# Mutations in a minibinder against a bacterial DUF433 protein

The starting design was a 71-residue minibinder, two helices followed by two strands, modelled across a broad surface of a bacterial DUF433 domain-containing protein. All structures and effects described here were computed, and none was confirmed by experiment.

Target sequence: MAETKERKIIRTEHPHIVKVEGVCGGREVIIGTRIPVWLIANFWKMGMKPEEIAEEYDLPLSQIFDALSYYLDHKDEIERQIEENRFPPGFPDEWEQIEEGVWVWRPKQKG

Starting binder: SMSRKELRAEIKKALLIPQSDDEEKKLLNAIVKEGVADYFPGQEPTLKEKLKGNVVFFHFPASDAELGVKV

Predicted structure:
Amino acid sequence: MAETKERKIIRTEHPHIVKVEGVCGGREVIIGTRIPVWLIANFWKMGMKPEEIAEEYDLPLSQIFDALSYYLDHKDEIERQIEENRFPPGFPDEWEQIEEGVWVWRPKQKG
Amino acid sequence: SMSRKELRAEIKKALLIPQSDDEEKKLLNAIVKEGVADYFPGQEPTLKEKLKGNVVFFHFPASDAELGVKV
């Protein structure tokens, strides 16, 4: 029962940036991972240094810079993807933080 | 066994596995179920959003609760 492990990979003009069938909805990712370019770009835009991003995801710095370079070459599209992935209304202010970086939301009770 | 403190690290590692969206969903749901079993005993999570900003969102149909995990 080999589920299709042989996913179609579409290479981009950036050596570390690919699109993979069935991965992240076909959005650009760092090759060999599920980390989308739009996420890397968003961290950088929020002030995170490329070295910090690389350490956070245990990825080579060259791949982080390649993702940022791709973002700058495709800024309108990547910006659209960032916008599509903004936090839901009320997050995190209306959520309970139960651990660092972990939040819970529960339906409101009458009362 | 996995504690809630290990939850973020396990989800981050899952993002590095070259697997399909369906395989990722199954893996992430299993990680979350184990990682918050003490908080949501006996509840099955379902991946709601893979990444929204830098947070992965899950829904617990039995309680209608939601969980967000920063990656």
């Amino acid at each position: 029962m080999a589920e299709t492990k042989e996913r179609k990979i579409i290479r981009t003009e950036h050596p570390h940036i690919v699109k993979v069938e069935g991965v992240c909805g076909g959005r650009e990712v760092i090759i060999g991972t599920r980390i989308p370019v739009w996420l890397i770009a968003n961290f950088w835009k929020m002030g995170m240094k490329p070295e910090e991003i690389a350490e956070e995801y245990d990825l080579p710095l060259s791949q982080i810079f390649d993702a940022l370079s791709y973002y700058l070459d495709h800024k309108d599209e990547i910006e659209r993807q960032i916008e599509e992935n903004r936090f839901p209304p009320g997050f995190p202010d209306e959520w309970e933080q139960i651990e660092e970086g972990v939040w819970v939301w529960r339906p409101k009770q009458k009362g | 066994s996995m504690s809630r403190k290990e939850l973020r690290a396990e989800i981050k590692k899952a993002l590095l596995i070259p697997q399909s969206d369906d395989e990722e969903k199954k893996l992430l749901n299993a990680i979350v179920k184990e990682g918050v079993a003490d908080y949501f005993p006996g509840q099955e999570p379902t991946l709601k959003e893979k990444l929204k900003g830098n947070v992965v969102f899950f829904h617990f149909p039995a309680s209608d609760a939601e969980l967000g995990v920063k990656v």

The binder's second strand paired with the target strand carrying Trp103 and Trp105, while its first strand laid Val55 and Phe57 against nearby aromatic rings. Its first helix ran past target Val102 and Glu56, and the start of its second helix met the target loops around Gly22 and Arg34. This design was the first baseline, and every mutation was made in the binder.

## The central loop and first helix

In the first trial, the Leu51→Thr variant showed essentially unchanged predicted binding. Leu51, in the loop before the first strand, had rested against target Pro36 and Trp38, whereas threonine only grazed target Trp38 and Asn85. That packing was apparently dispensable, but giving it up gained nothing, and leucine stayed.

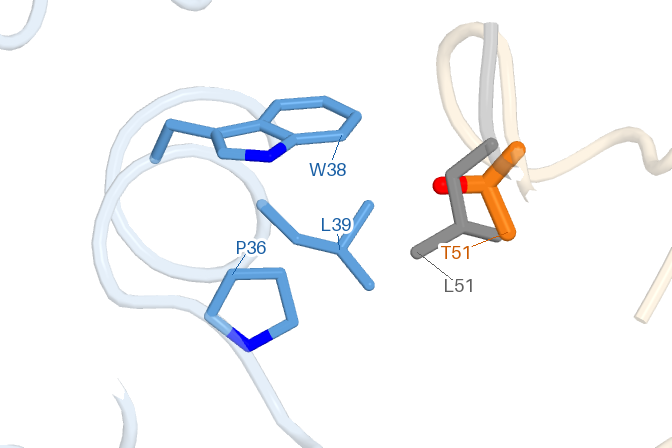
Leu51→Thr is shown with the old side chain in gray, the new one in orange, and target Pro36, Trp38 and Leu39 in blue. Each close-up shows one of several predicted models, with close polar atoms joined by dashes; the discussion ignores those that don't recur across predictions.

Judged against the baseline, Lys12→Asn/Leu67→Tyr conferred greatly diminished predicted binding. Lys12 on the first helix had formed a salt bridge with target Glu56, and Leu67 on the second strand had lightly brushed the hydrophobic surface around target Val102. The variant could not be placed reliably. Losing the charge or adding a bulky ring could each have been responsible, and the trial did not separate them.

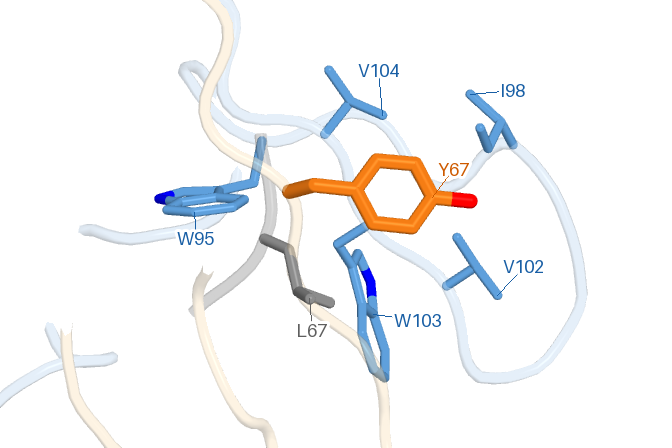
Leu67→Tyr is shown with target Trp95, Ile98, Val102, Trp103 and Val104.

As far as predicted binding went, Leu15→Ala was detrimental. This first-helix position still made a backbone hydrogen bond to target Arg34, but the surrounding contacts shifted. Binder Leu7 and Arg8 came off target Val102, and binder Arg4 traded packing on target Ile98 for a salt bridge to Glu99. The smaller side chain may have let the helix settle differently, at a cost that new packing by binder Leu16 and Pro18 did not repay.

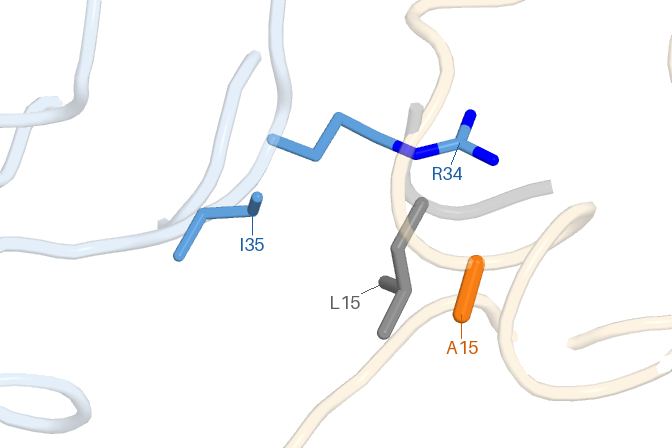
Leu15→Ala is shown beside target Arg34 and Ile35.

## The paired strand and the loops around target Arg34

The Glu66→Asp variant showed sharply reduced binding in the prediction. On the second strand, Glu66 had lain against target Trp95 and Trp105 while hydrogen bonding to the latter, backbone to backbone. No dependable arrangement emerged for the variant. Aspartate keeps the charge but is a methylene shorter and less suited to strands, so reach or backbone preference probably mattered.

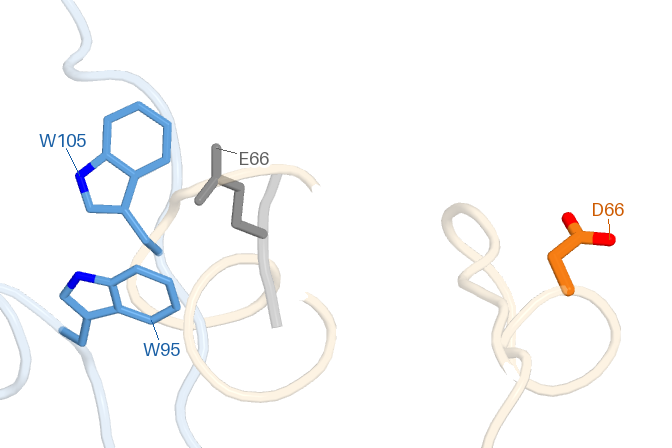
Glu66→Asp is overlaid on the baseline pose, with target Trp95 and Trp105.

Compared with the baseline, Asp21→Ala gave far weaker computed binding. From the start of the second helix, Asp21 had hydrogen bonded to the backbone of target Gly22, Cys24 and Gly25, leaned on Gly22 and Val23, and paired its charge with Arg34. With alanine, the binder's position became uncertain. A methyl group can replace none of a carboxylate's polar interactions, which suggested that this aspartate was an anchor.

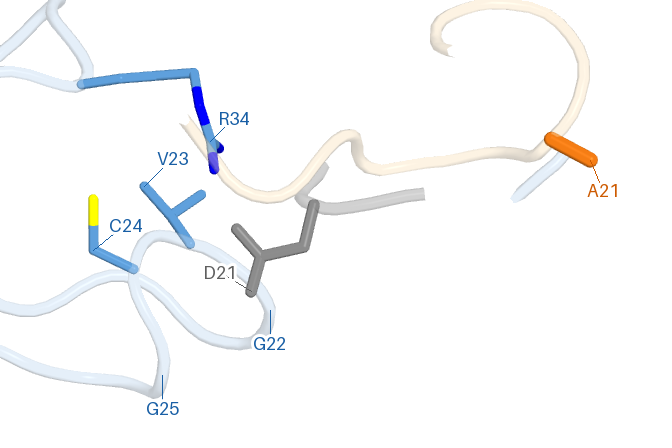
Asp21→Ala is overlaid on the baseline pose, with target Gly22, Val23, Cys24, Gly25 and Arg34.

For modelled binding, Leu15→Phe was severely detrimental. Leu15 had held its backbone against that of target Arg34, and the phenylalanine variant yielded no trustworthy complex to compare. Since alanine had also done harm, the position seemed to need a side chain of intermediate size, with a rigid ring perhaps too large to fit.

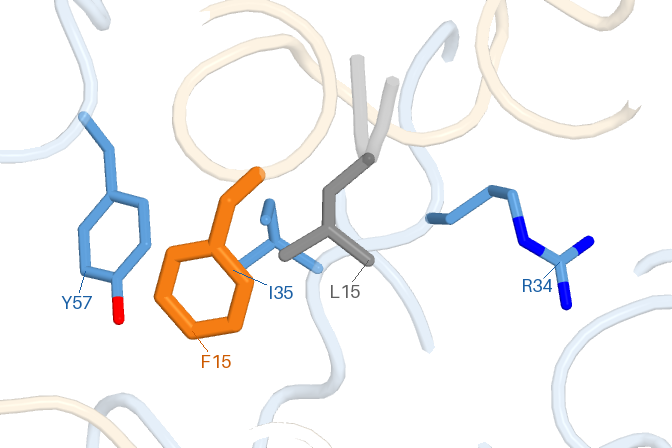
Leu15→Phe is overlaid on the baseline pose, with target Arg34, Ile35 and Tyr57.

The Gly68→Leu variant was predicted to bind much more weakly. Gly68 sat in the second strand, its backbone hydrogen bonded to that of target Trp103, and the variant found no convincing placement. A side chain here would probably run into the target's aromatic residues and pry the strands apart, however hydrophobic it was.

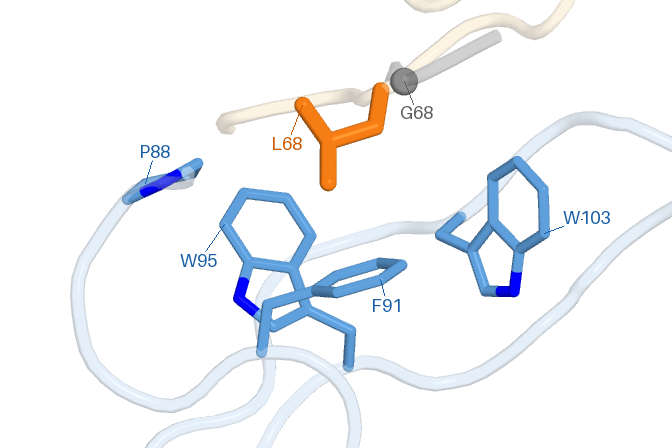
Gly68→Leu is shown with target Pro88, Phe91, Trp95 and Trp103.

## The loop between the helices and the target's hydrophobic surfaces

Judged against the baseline, Pro18→Ile/Val56→Tyr conferred improved predicted binding. In the loop between the helices, Pro18 had only skimmed target Gly32, whereas isoleucine packed against target Val20. Position 56, on the first strand, made no persistent target contact as either residue. Elsewhere, binder Arg4 gained a hydrogen bond to the backbone of target Ile98, and binder Val69 left target Val102. The new hydrophobic contact was a plausible cause, but Tyr56 might have helped through the binder's own fold. Both mutations passed into the new baseline.

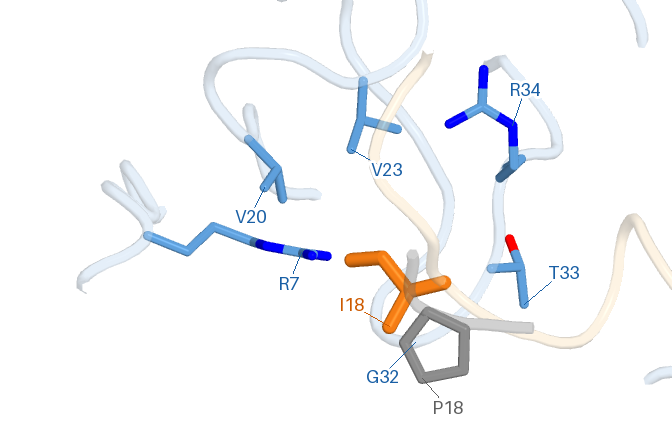
Pro18→Ile is shown with target Arg7, Val20, Val23 and Gly32 through Arg34.

As far as computed binding went, Gly68→Glu was highly detrimental. Where glycine had paired with target Trp103, the complex again could not be modelled with confidence. A charged and a hydrophobic replacement had now fared alike, pointing to a lack of room as the likely problem.

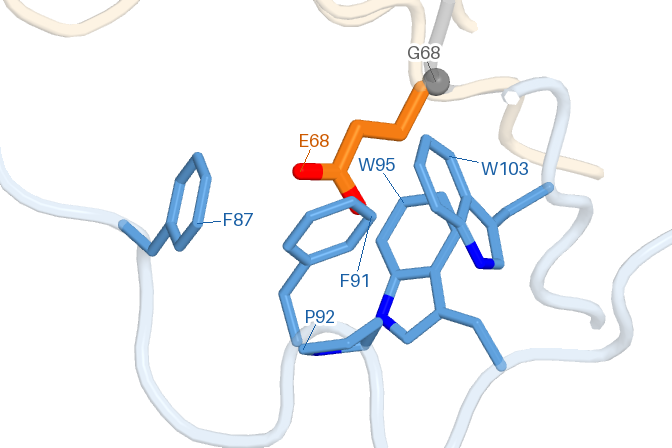
Gly68→Glu is overlaid on the baseline pose, with target Phe87, Phe91, Pro92, Trp95 and Trp103.

The Arg4→Tyr/Ile18→Pro variant showed greatly reduced predicted binding. Arg4, early in the first helix, had lain along target Ile98 and Glu99 and hydrogen bonded to the Ile98 backbone, while binder Ile18 had covered target Val20. The variant's placement was too uncertain to read. Proline had been tolerated in the starting design, which cast suspicion on the tyrosine, although its effect was not isolated.

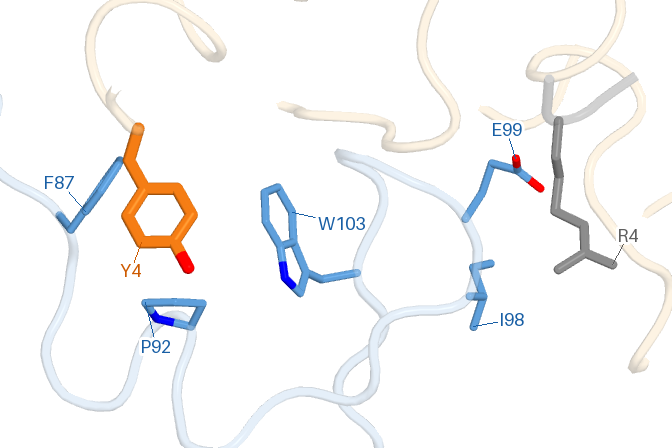
Arg4→Tyr is overlaid on the baseline pose, with target Phe87, Pro92, Ile98, Glu99 and Trp103.

Relative to the baseline, Leu51→His gave much poorer modelled binding. Leucine had by now been touching target Trp38 and Leu39, and histidine kept only Trp38. Further along the loop, binder Lys52 and Gly53 lost their hydrogen bonds to the backbone of target Glu84 and Asn85, and some packing changed near the target strand. Given that threonine had been tolerated, the larger polar ring may have done its damage by displacing the loop.

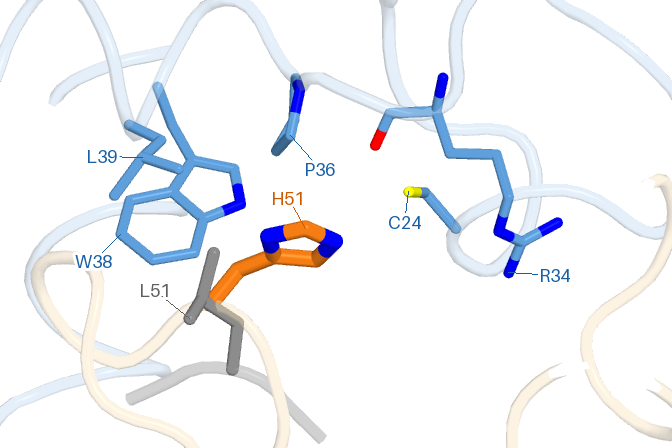
Leu51→His is shown with target Cys24, Arg34, Pro36, Trp38 and Leu39.

For predicted binding, Ile18→Asn was beneficial. The loop residue gave up target Val20, hydrogen bonded to target Arg7 and settled against Gly32, while binder Leu15 gained packing on target Tyr57. A small amide seemed to suit this partly polar spot better than a branched hydrocarbon. Asn18 joined Tyr56 in the baseline.

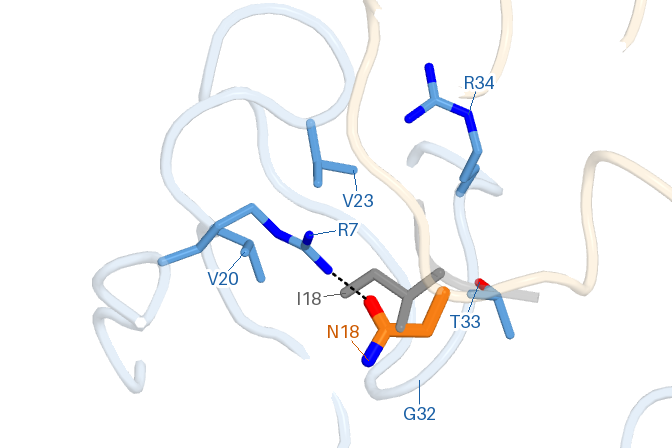
Ile18→Asn is shown with target Arg7, Val20, Val23 and Gly32 through Arg34.

## Along the second strand and second helix

The Ser63→Asn variant showed about the same computed binding. In the loop before the second strand, serine had made only glancing contact with target Pro107, and asparagine did little more with target Arg106 and Pro107. The position appeared peripheral, and serine was retained.

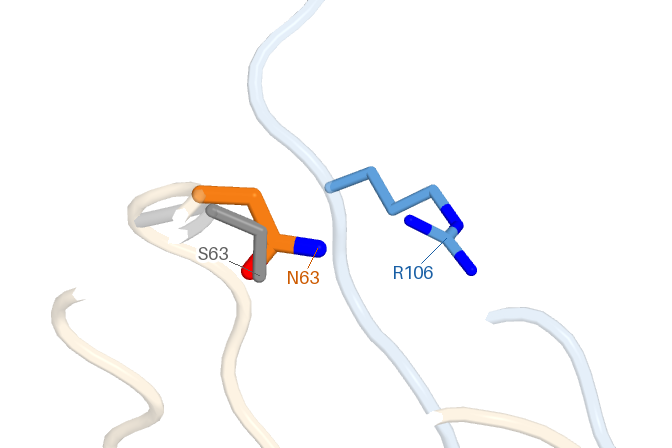
Ser63→Asn is shown near target Arg106.

Judged against the baseline, Glu24→His/Val71→Ile conferred no appreciable change in predicted binding. On the second helix, histidine stayed against target Arg34 but replaced the glutamate's salt bridge with a hydrogen bond. At the binder's C terminus, isoleucine made a backbone hydrogen bond to target Tyr57, which valine had been only brushing. The mutations may have been individually neutral or may have cancelled, and neither was kept.

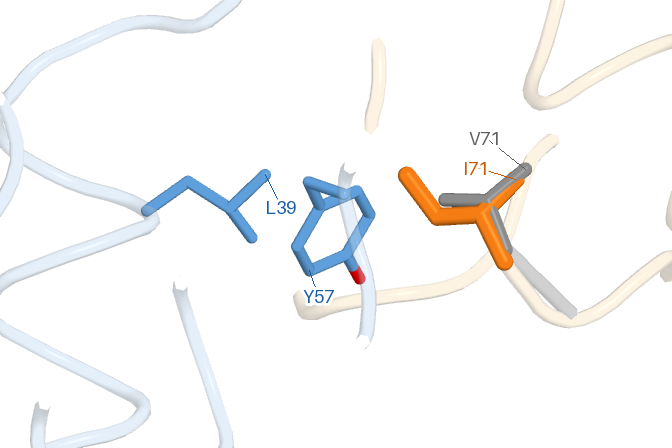
Val71→Ile is shown with target Leu39 and Tyr57.

As far as modelled binding went, Glu24→Asn was beneficial. Asparagine still lay against target Arg34, without the salt bridge, and binder Leu16 picked up contact with target Thr33. The contacts did not fully explain the gain. Perhaps binder Asp21 already satisfied the arginine's charge, and a shorter, neutral neighbour let the region sit more comfortably. Asn24 was carried forward.

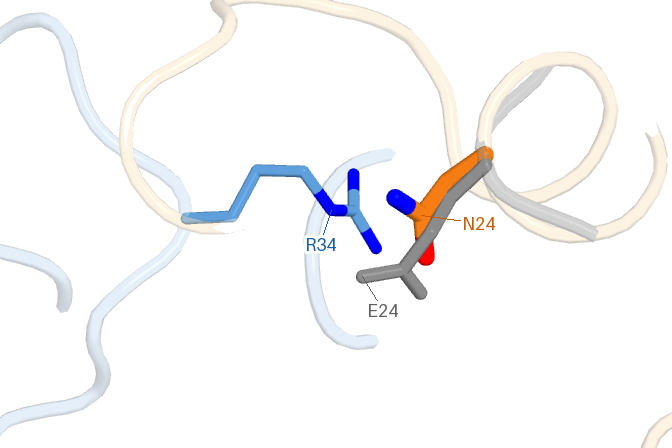
Glu24→Asn is shown beside target Arg34.

The Glu66→Trp variant showed reduced predicted binding. Tryptophan preserved both the packing on target Trp95 and Trp105 and the backbone hydrogen bond, although the distant binder Leu16 slipped off target Thr33. The local contacts offered no clear reason for the decline. Taken with aspartate, the result suggested that reaching the tryptophans mattered but extra bulk did not help, and glutamate stayed.

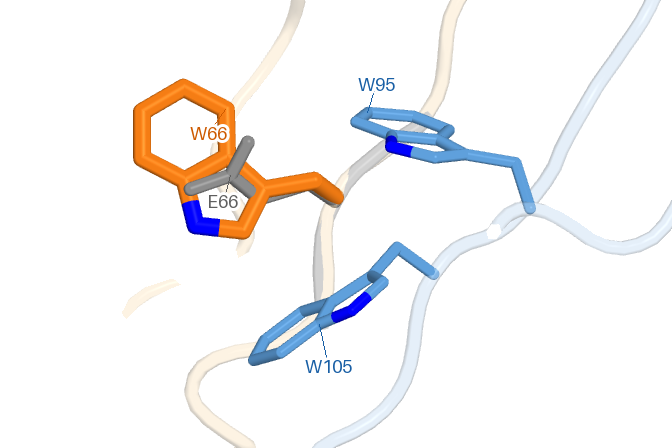
Glu66→Trp is shown with target Trp95 and Trp105.

## The interface as a whole

The best design carried Pro18→Asn/Glu24→Asn/Val56→Tyr. Its predicted binding was far better than that of the start, and its interface was modelled with confidence.

Final binder: SMSRKELRAEIKKALLINQSDDENKKLLNAIVKEGVADYFPGQEPTLKEKLKGNVYFFHFPASDAELGVKV

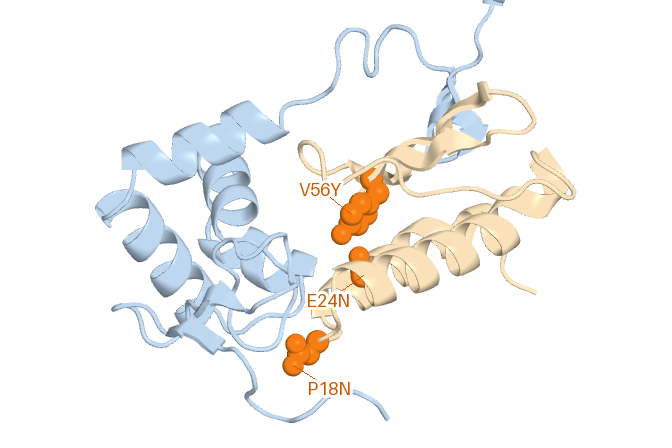
The final complex is shown with the target in pale blue, the binder in pale orange, and the side chains from Pro18→Asn/Glu24→Asn/Val56→Tyr as orange spheres.

The predictions favored a binder that paired a strand with target Gly101 through Trp105, using glycine at position 68 and a long, slender glutamate at 66. At the target's Gly22 loop they favored aspartate at binder position 21, supported by small, neutral amides at 18 and 24 and a medium-sized leucine at 15. Binder Val55 and Phe57 covered the target's aromatic patch but were never varied, while the case for Arg4, Lys12, Leu67 and Tyr56 rested only on paired mutations.

Binder position 51 accepted leucine or threonine, and 63 accepted serine or asparagine. The changes to avoid, on these predictions, were adding a side chain at 68, removing the carboxylate at 21, shrinking or enlarging the residues at 15 and 66, and placing histidine at 51.